User: The target is kynurenine formamidase (BNA7) from Scheffersomyces stipitis, and the binder is a nanobody.

Target sequence: MSEKIVFYGKEQLQRIRIFNYSESNDKTLIVLHGGGWRDPRNSYNDFEDMANYILEEKKATNINIIGIDYRLSPFIKHPVHLIDVLTAFRYILENYKTGQLSIVGHSVGATLLLEILNYVEIIQTGLEQLETSEPSIEELQTLFDFISKNLTFKTMYFLDGIYDVRALLEEYPSYDFFVKSAFVSTVAIEEASQLSWKQHNEAFKIAVDKYEILHSLEDELLSLNQPKLFAKYLQDRKIECSFRTGNWGEHEQVYRSQAVSEHVLQNM

Starting nanobody: EVQLVESGGGLVQPGGSLRLSCAASGFTFDEYYMTWVRQAPGKGLEWVAVIQQDGEATDYVDSVKGRFTISRDNAKKSLYLQMNSLRAEDTAVYYCARWGHWKEMTLFDYRGQGTLVTVSS

Folding the sequences together gives this model.
Amino acid sequence: MSEKIVFYGKEQLQRIRIFNYSESNDKTLIVLHGGGWRDPRNSYNDFEDMANYILEEKKATNINIIGIDYRLSPFIKHPVHLIDVLTAFRYILENYKTGQLSIVGHSVGATLLLEILNYVEIIQTGLEQLETSEPSIEELQTLFDFISKNLTFKTMYFLDGIYDVRALLEEYPSYDFFVKSAFVSTVAIEEASQLSWKQHNEAFKIAVDKYEILHSLEDELLSLNQPKLFAKYLQDRKIECSFRTGNWGEHEQVYRSQAVSEHVLQNM
Amino acid sequence: EVQLVESGGGLVQPGGSLRLSCAASGFTFDEYYMTWVRQAPGKGLEWVAVIQQDGEATDYVDSVKGRFTISRDNAKKSLYLQMNSLRAEDTAVYYCARWGHWKEMTLFDYRGQGTLVTVSS
């Protein structure tokens, strides 16, 4: 596996790790870490064990693996994490032949996957809450035009995710300390949550062939309430999804589970 | 063993300045965000400031913005807090702390013994 780091922006966390790459590979797996929007000990390296399992242990020969880092709170606020992820995708698609894309999002990474499904409204509303001149309206529209034309997914894997932030805080009031650091206000939290769950009848902004929901029964930080809410949301939209649980370790161990890595490999 | 040792506290008049220092050892200093927290008499801990690994980004509690500056020197494994325009309400024990993971249910995972800052006429 490679230690290659490439920057898609000027900041240290606006970077990707190329675990491997060949332009002849017809599939690419993107891995997107969590860490409560704030914890620098979470990075694309969370997925080293998954990458090692796929590339070295199973010796898969037609798959690229690329990890995305993004800027963290409290230094930036929602929706800047999502803007960084989309900017990383633009960089990847402009500079690499990826073939068919799939993505794994863990914890807040799964939150970001949900947000990608309706990214235009989420980003526009979030930026109205921030008093910032960057990105400009023109830069943002250029990014949106690129993403709408070029980004599709074969499979999205949602691993021990956070999907409804309001429900999260109702279940775990003490989690407000990290949620509040990621958003400018309670209003911003409510609007982001509402926009992620809005509009059962409209197609998502990004085409996705398969939705895979995974949750470790041993996760000490998140109950099954979150993935059940998301599965029901998809069912209400008439979207078929897979929902799987297992004994895959604690919250920060689940992405190291060989069973999880095998499931990801088999369903790309 | 993680160790954080603060220094530089003392008695100062309102409007004065102090510079706090923190010597870190027992971990790879430049891999962590570092933070200052304080505890005023009879109150709980209050987060004051945080600094990114390379020092490029900082954030502060509103009550100290524009008056306090957090900085770090990774070569010396040291964290600093420059405190200007001090007010009586800044009186507290100040702790150097290492930023924690959210699974630990706290802003930080280790702190030092603290250094007392008293702002009084």

What is the binding site like?

Reply: It is mostly loops. Target residues R38, D39, P40 and R41 form a largely charged stretch, with a hydrophobic patch at P74 and F75 nearby. The nanobody's CDR1 and CDR2 cover that patch, while CDR3 reaches toward target Y175, F177, F178 and L221. Numbering is sequential along each chain and follows no antibody scheme. All structures here are computed models, and all binding outcomes are predictions rather than measurements.

User: Each trial is compared with the parent sequence, meaning the best design so far. Binder Q52, in CDR2, rests against target F75. Give a verdict on Q52→F: tighter, looser or the same binding?

Reply: Looser, by prediction, so Q52 stays. The phenylalanine keeps the F75 contact and reaches target Q12 and L13, while binder H101 gains a hydrogen bond to target E252. These added contacts do not explain the decline, though a rigid ring may be awkward to fit here.

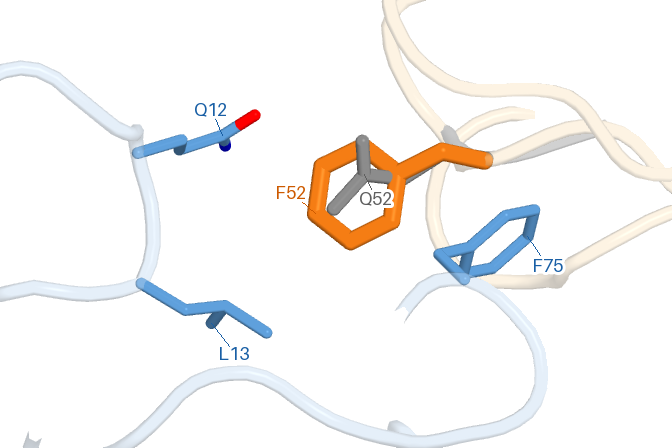
Binder Q52→F, with the old side chain in gray, the new one in orange, and target Q12, L13 and F75 in blue. These views use one predicted model apiece and draw its polar contacts as dashes; only those that persist from model to model count as bonds in the text.

User: Q52→S puts a smaller residue beside target F75. Does this variant hold on as well as the parent sequence?

Reply: Yes, it is predicted to hold just as well, and Q52 is retained. Serine still touches F75. Elsewhere, binder Q53 and H101 gain contacts with target P40 and D39, respectively, while binder E104 loses its salt bridge to target R41. The glutamine's amide appears dispensable.

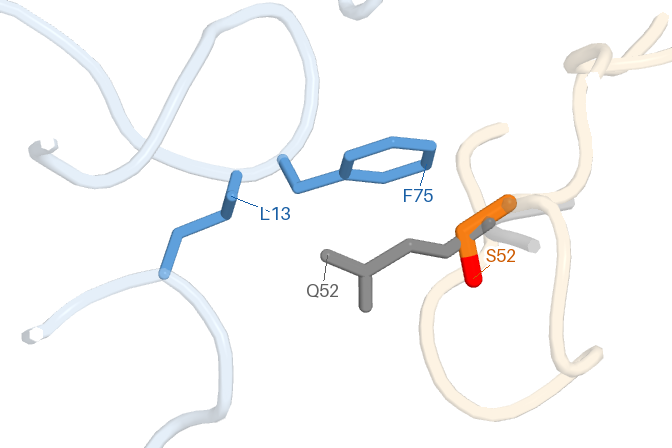
Binder Q52→S beside target L13 and F75.

User: Binder Y33, in CDR1, lies against target P40 and F75. How would you rate Y33→F?

Reply: Beneficial, according to the prediction, and it enters the parent sequence. F33 keeps both contacts and adds target L72. Binder D54 also meets target Q12, and binder M105 meets target F177. Removing the hydroxyl probably suits this nonpolar patch, since burying a polar group without a partner is costly.

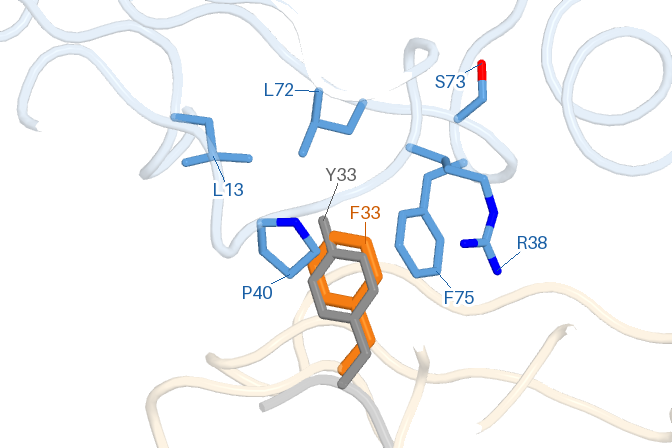
Binder Y33→F among target residues including P40, L72 and F75.

User: Binder A57, in CDR2, also touches target F75. How does A57→K alter recognition of the target?

Reply: Predicted recognition is about unchanged, so the lysine is not kept. It maintains the F75 contact and forms a salt bridge with target E11, while the new contacts of binder D54 and M105 disappear amid other shifts. The charge pair may only just repay the cost of desolvating and ordering a flexible side chain.

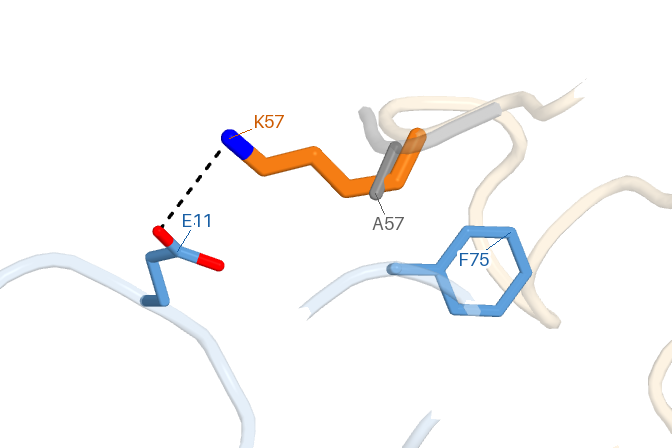
Binder A57→K with target E11 and F75.

User: Binder M105, in CDR3, sits against target Y175 and F177. True or false: M105→Y would outperform the parent sequence.

Reply: False, it is expected to bind less well, and M105 stays. Tyrosine contacts Y175 but not F177. Around target R41, binder D109 loses its salt bridge, although binder Y32 gains a hydrogen bond. The stiff ring may shift CDR3 enough to disturb that charge pair.

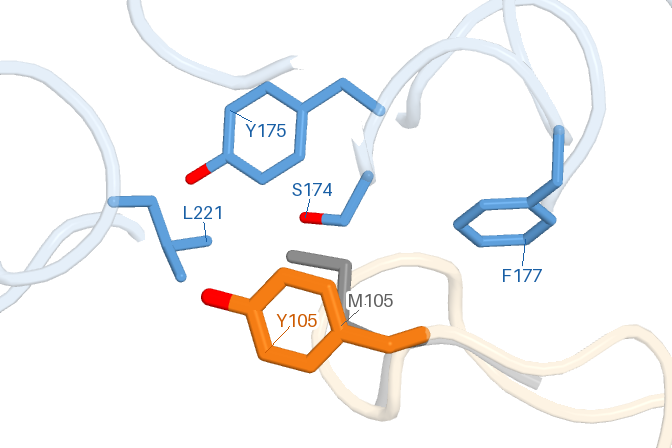
Binder M105→Y near target S174, Y175, F177 and L221.

User: What is the verdict on M105→I, at the same spot against target Y175 and F177: tighter, looser or the same?

Reply: The same, as modelled, leaving the parent sequence as it is. Isoleucine also keeps Y175 and gives up F177, but nothing else changes. This suggests that losing F177 alone does not account for the tyrosine result.

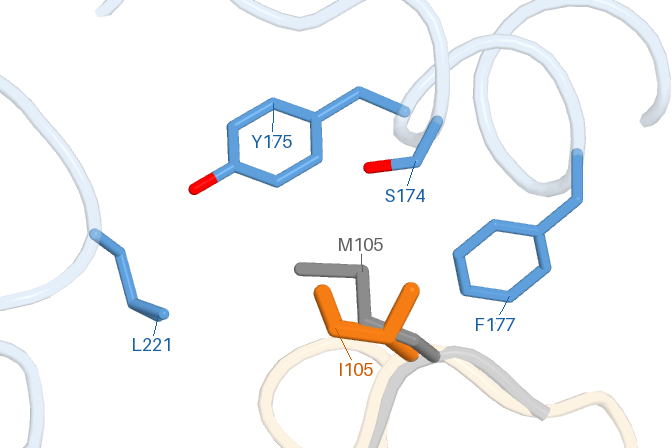
Binder M105→I near target S174, Y175, F177 and L221.

User: Back at binder A57, which contacts target F75, does the A57→R variant hold on as well as before?

Reply: Yes, and slightly better in the prediction, so R57 is carried forward. It stays against F75 and pairs with target E11, though it also approaches the positive target R71, and binder M105 loses touch with target F177. Lysine makes the E11 salt bridge without a benefit, so the small edge may come from arginine's broad, flat guanidinium group and its extra hydrogen bond donors.

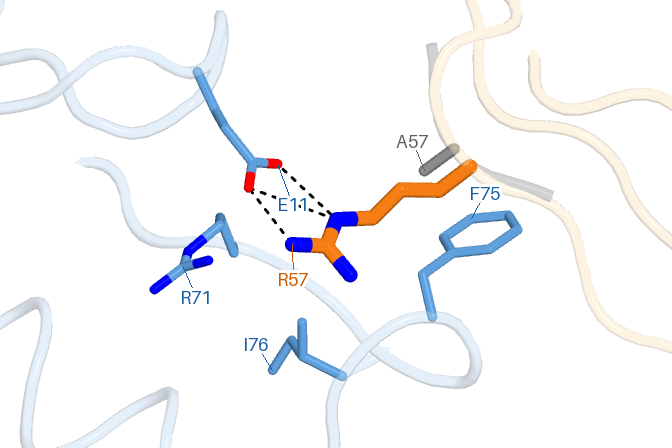
Binder A57→R with target E11, R71, F75 and I76.

User: Binder L107, in CDR3, leans on target F177 and hydrogen bonds through its backbone to target R38. Rate L107→S.

Reply: Most likely neutral for predicted binding, and it is not adopted. Serine preserves the backbone bond but no longer reaches F177. Binder H101 loses its hydrogen bond to target N42, and binder E56 comes near the similarly charged target E11. Leucine's packing seems to contribute little.

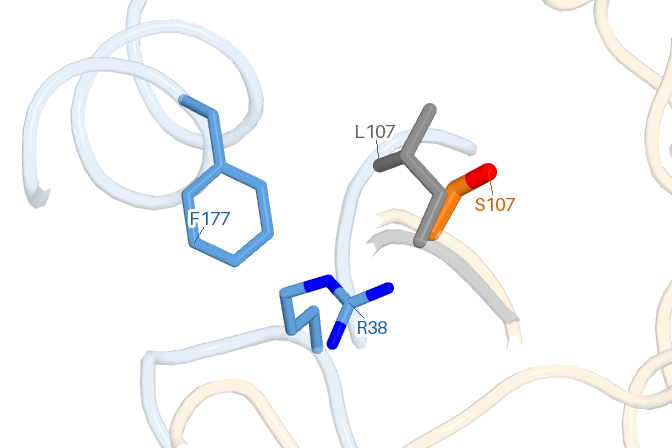
Binder L107→S beside target R38 and F177.

User: How does L107→F, replacing that same leucine next to target R38 and F177, affect recognition?

Reply: Computed recognition is essentially unchanged, so the substitution is set aside. Phenylalanine keeps the F177 contact and loses the backbone bond to R38, the reverse of serine. Binder H101 trades its bond to target N42 for a backbone bond to target D39, and binder Y32 and Q53 gain contacts. Neither of leucine's interactions looks essential by itself.

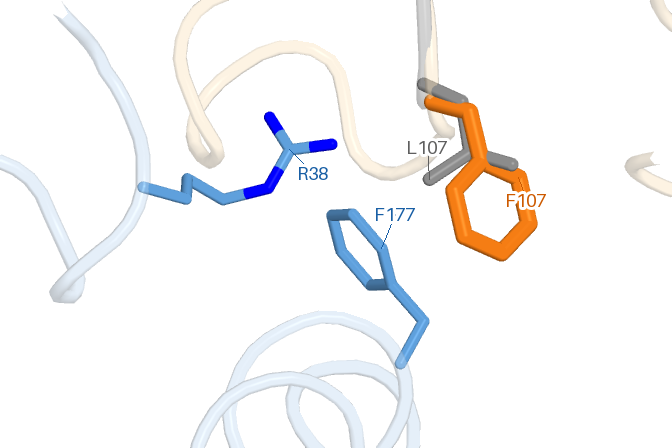
Binder L107→F beside target R38 and F177.

User: Binder I51, in CDR2, only grazes target F75. True or false: I51→M would bind better than the parent sequence.

Reply: False, it is predicted to underperform, and I51 remains. Methionine makes equally little contact with F75, but binder V50 loses target P74 and binder L107 loses target F177. Binder E56 bonds to the backbone of target Q12 and presses against target E11, bringing negative charges together. Isoleucine may matter indirectly, by supporting the shape of CDR2.

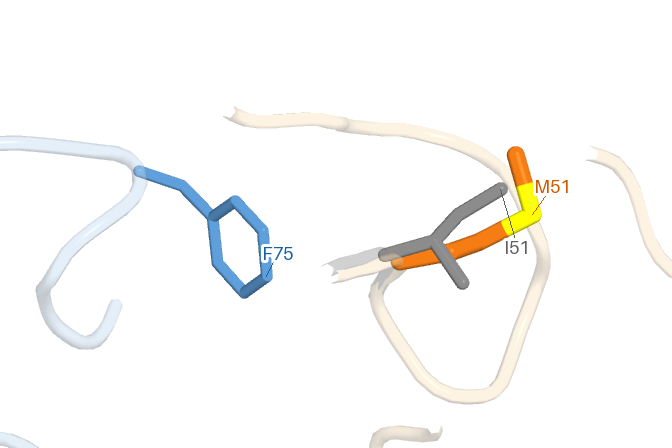
Binder I51→M with target F75.

User: Binder L107 still has its backbone bond to target R38 and its contact with F177. Is L107→W tighter, looser or the same?

Reply: Tighter, by prediction, and W107 joins the parent sequence. Yet tryptophan only brushes R38 and F177. Binder H101 swaps its bond to target N42 for a backbone bond to D39, but that also happens with phenylalanine, which ties. The contacts do not explain the gain. The larger ring might stabilize the conformation of CDR3, though that is conjecture.

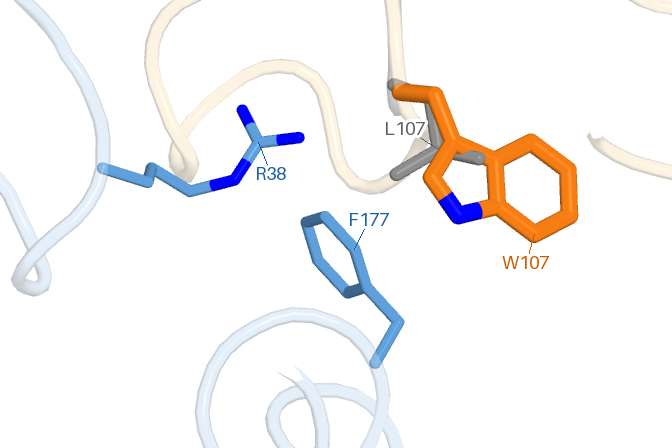
Binder L107→W beside target R38 and F177.

User: Binder H101, in CDR3, now lies against target D39 and E252, with a backbone hydrogen bond to D39 and another hydrogen bond to E252. Does H101→K hold on as well?

Reply: Yes, about equally well in the model, so H101 stays. Lysine forms a salt bridge with E252 and touches target D39 and R41, while binder W102 takes over the backbone bond to D39. It plausibly replaces histidine as a polar partner for these acidic residues.

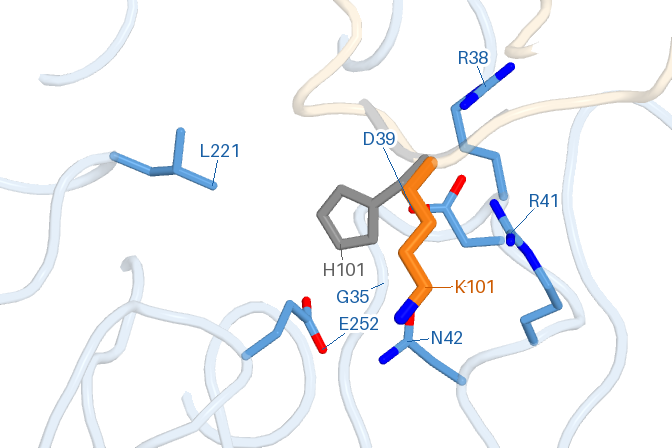
Binder H101→K among target residues including D39, R41 and E252.

User: Rate H101→I, at that same position by target D39 and E252.

Reply: Harmful, with a large drop in predicted binding, and it is not kept. Isoleucine settles against target G36, R38, D39, F177 and F178, and both of histidine's hydrogen bonds are gone. Binder G100 loses its backbone bond to R38, and binder W102 shifts away from target G35. New interactions, including a salt bridge from binder K103 to target E250, do not make up the difference. A branched, nonpolar residue probably cannot satisfy the acidic groups and rearranges the loop.

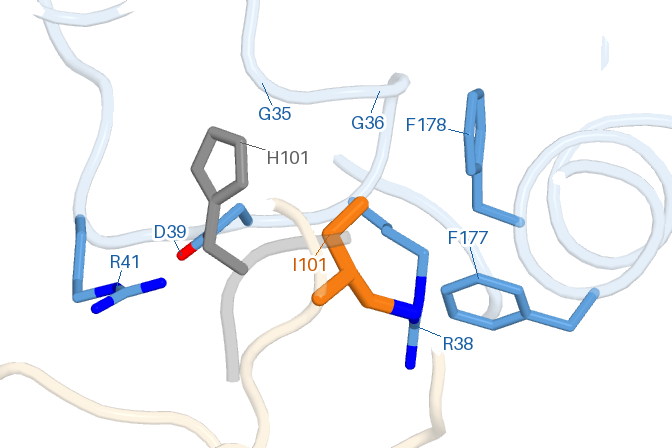
Binder H101→I among target residues including G36, R38, D39, F177 and F178.

User: Binder Q52 still rests on target F75. How does Q52→I alter recognition?

Reply: Predicted recognition is about the same, and Q52 stays. Isoleucine keeps the F75 contact, although binder F33 loses target L72 and binder R57 loses a hydrogen bond to the F75 backbone. Together with the serine and phenylalanine results, this suggests a position that accepts polar or nonpolar residues of modest size.

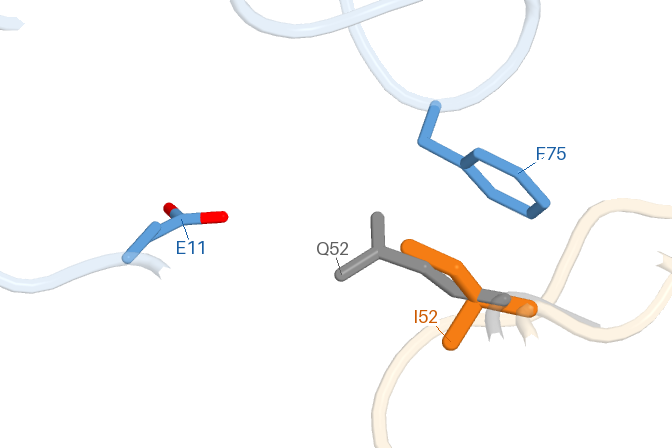
Binder Q52→I with target E11 and F75.

User: Which design ranks best overall?

Reply: The one carrying Y33→F + A57→R + L107→W. It is predicted to bind far better than the starting nanobody, and its interface is modelled with confidence.

Final sequence: EVQLVESGGGLVQPGGSLRLSCAASGFTFDEYFMTWVRQAPGKGLEWVAVIQQDGERTDYVDSVKGRFTISRDNAKKSLYLQMNSLRAEDTAVYYCARWGHWKEMTWFDYRGQGTLVTVSS

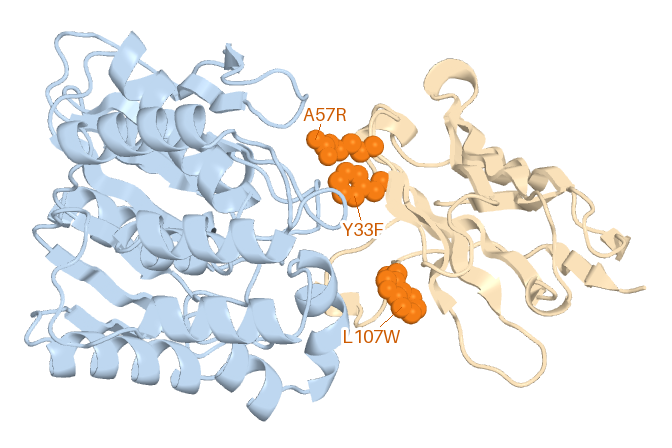
The whole final complex, with the target in pale blue, the binder in pale orange, and the side chains of binder F33, R57 and W107 as orange spheres.

User: What does this target want from a binder?

Reply: The predictions favor nonpolar cover for target P40, L72 and F75, with phenylalanine at binder position 33. At the edge of that patch, they slightly favor arginine at binder position 57, facing target E11.

In the binder's CDR3, they favor histidine or lysine at 101 to partner target E252, methionine or isoleucine at 105 against target Y175, and tryptophan at 107 despite its scant direct contact. Binder W99 and G100 hydrogen bond to target R38, binder W102 nestles among target Y175, F178, L221 and H251, and binder D109 pairs with target R41. These four appear to carry much of the interface, though no trial varies them.

The predictions argue against phenylalanine at binder position 52, tyrosine at 105, methionine at 51 and, above all, isoleucine at 101, where the target appears to need a polar partner.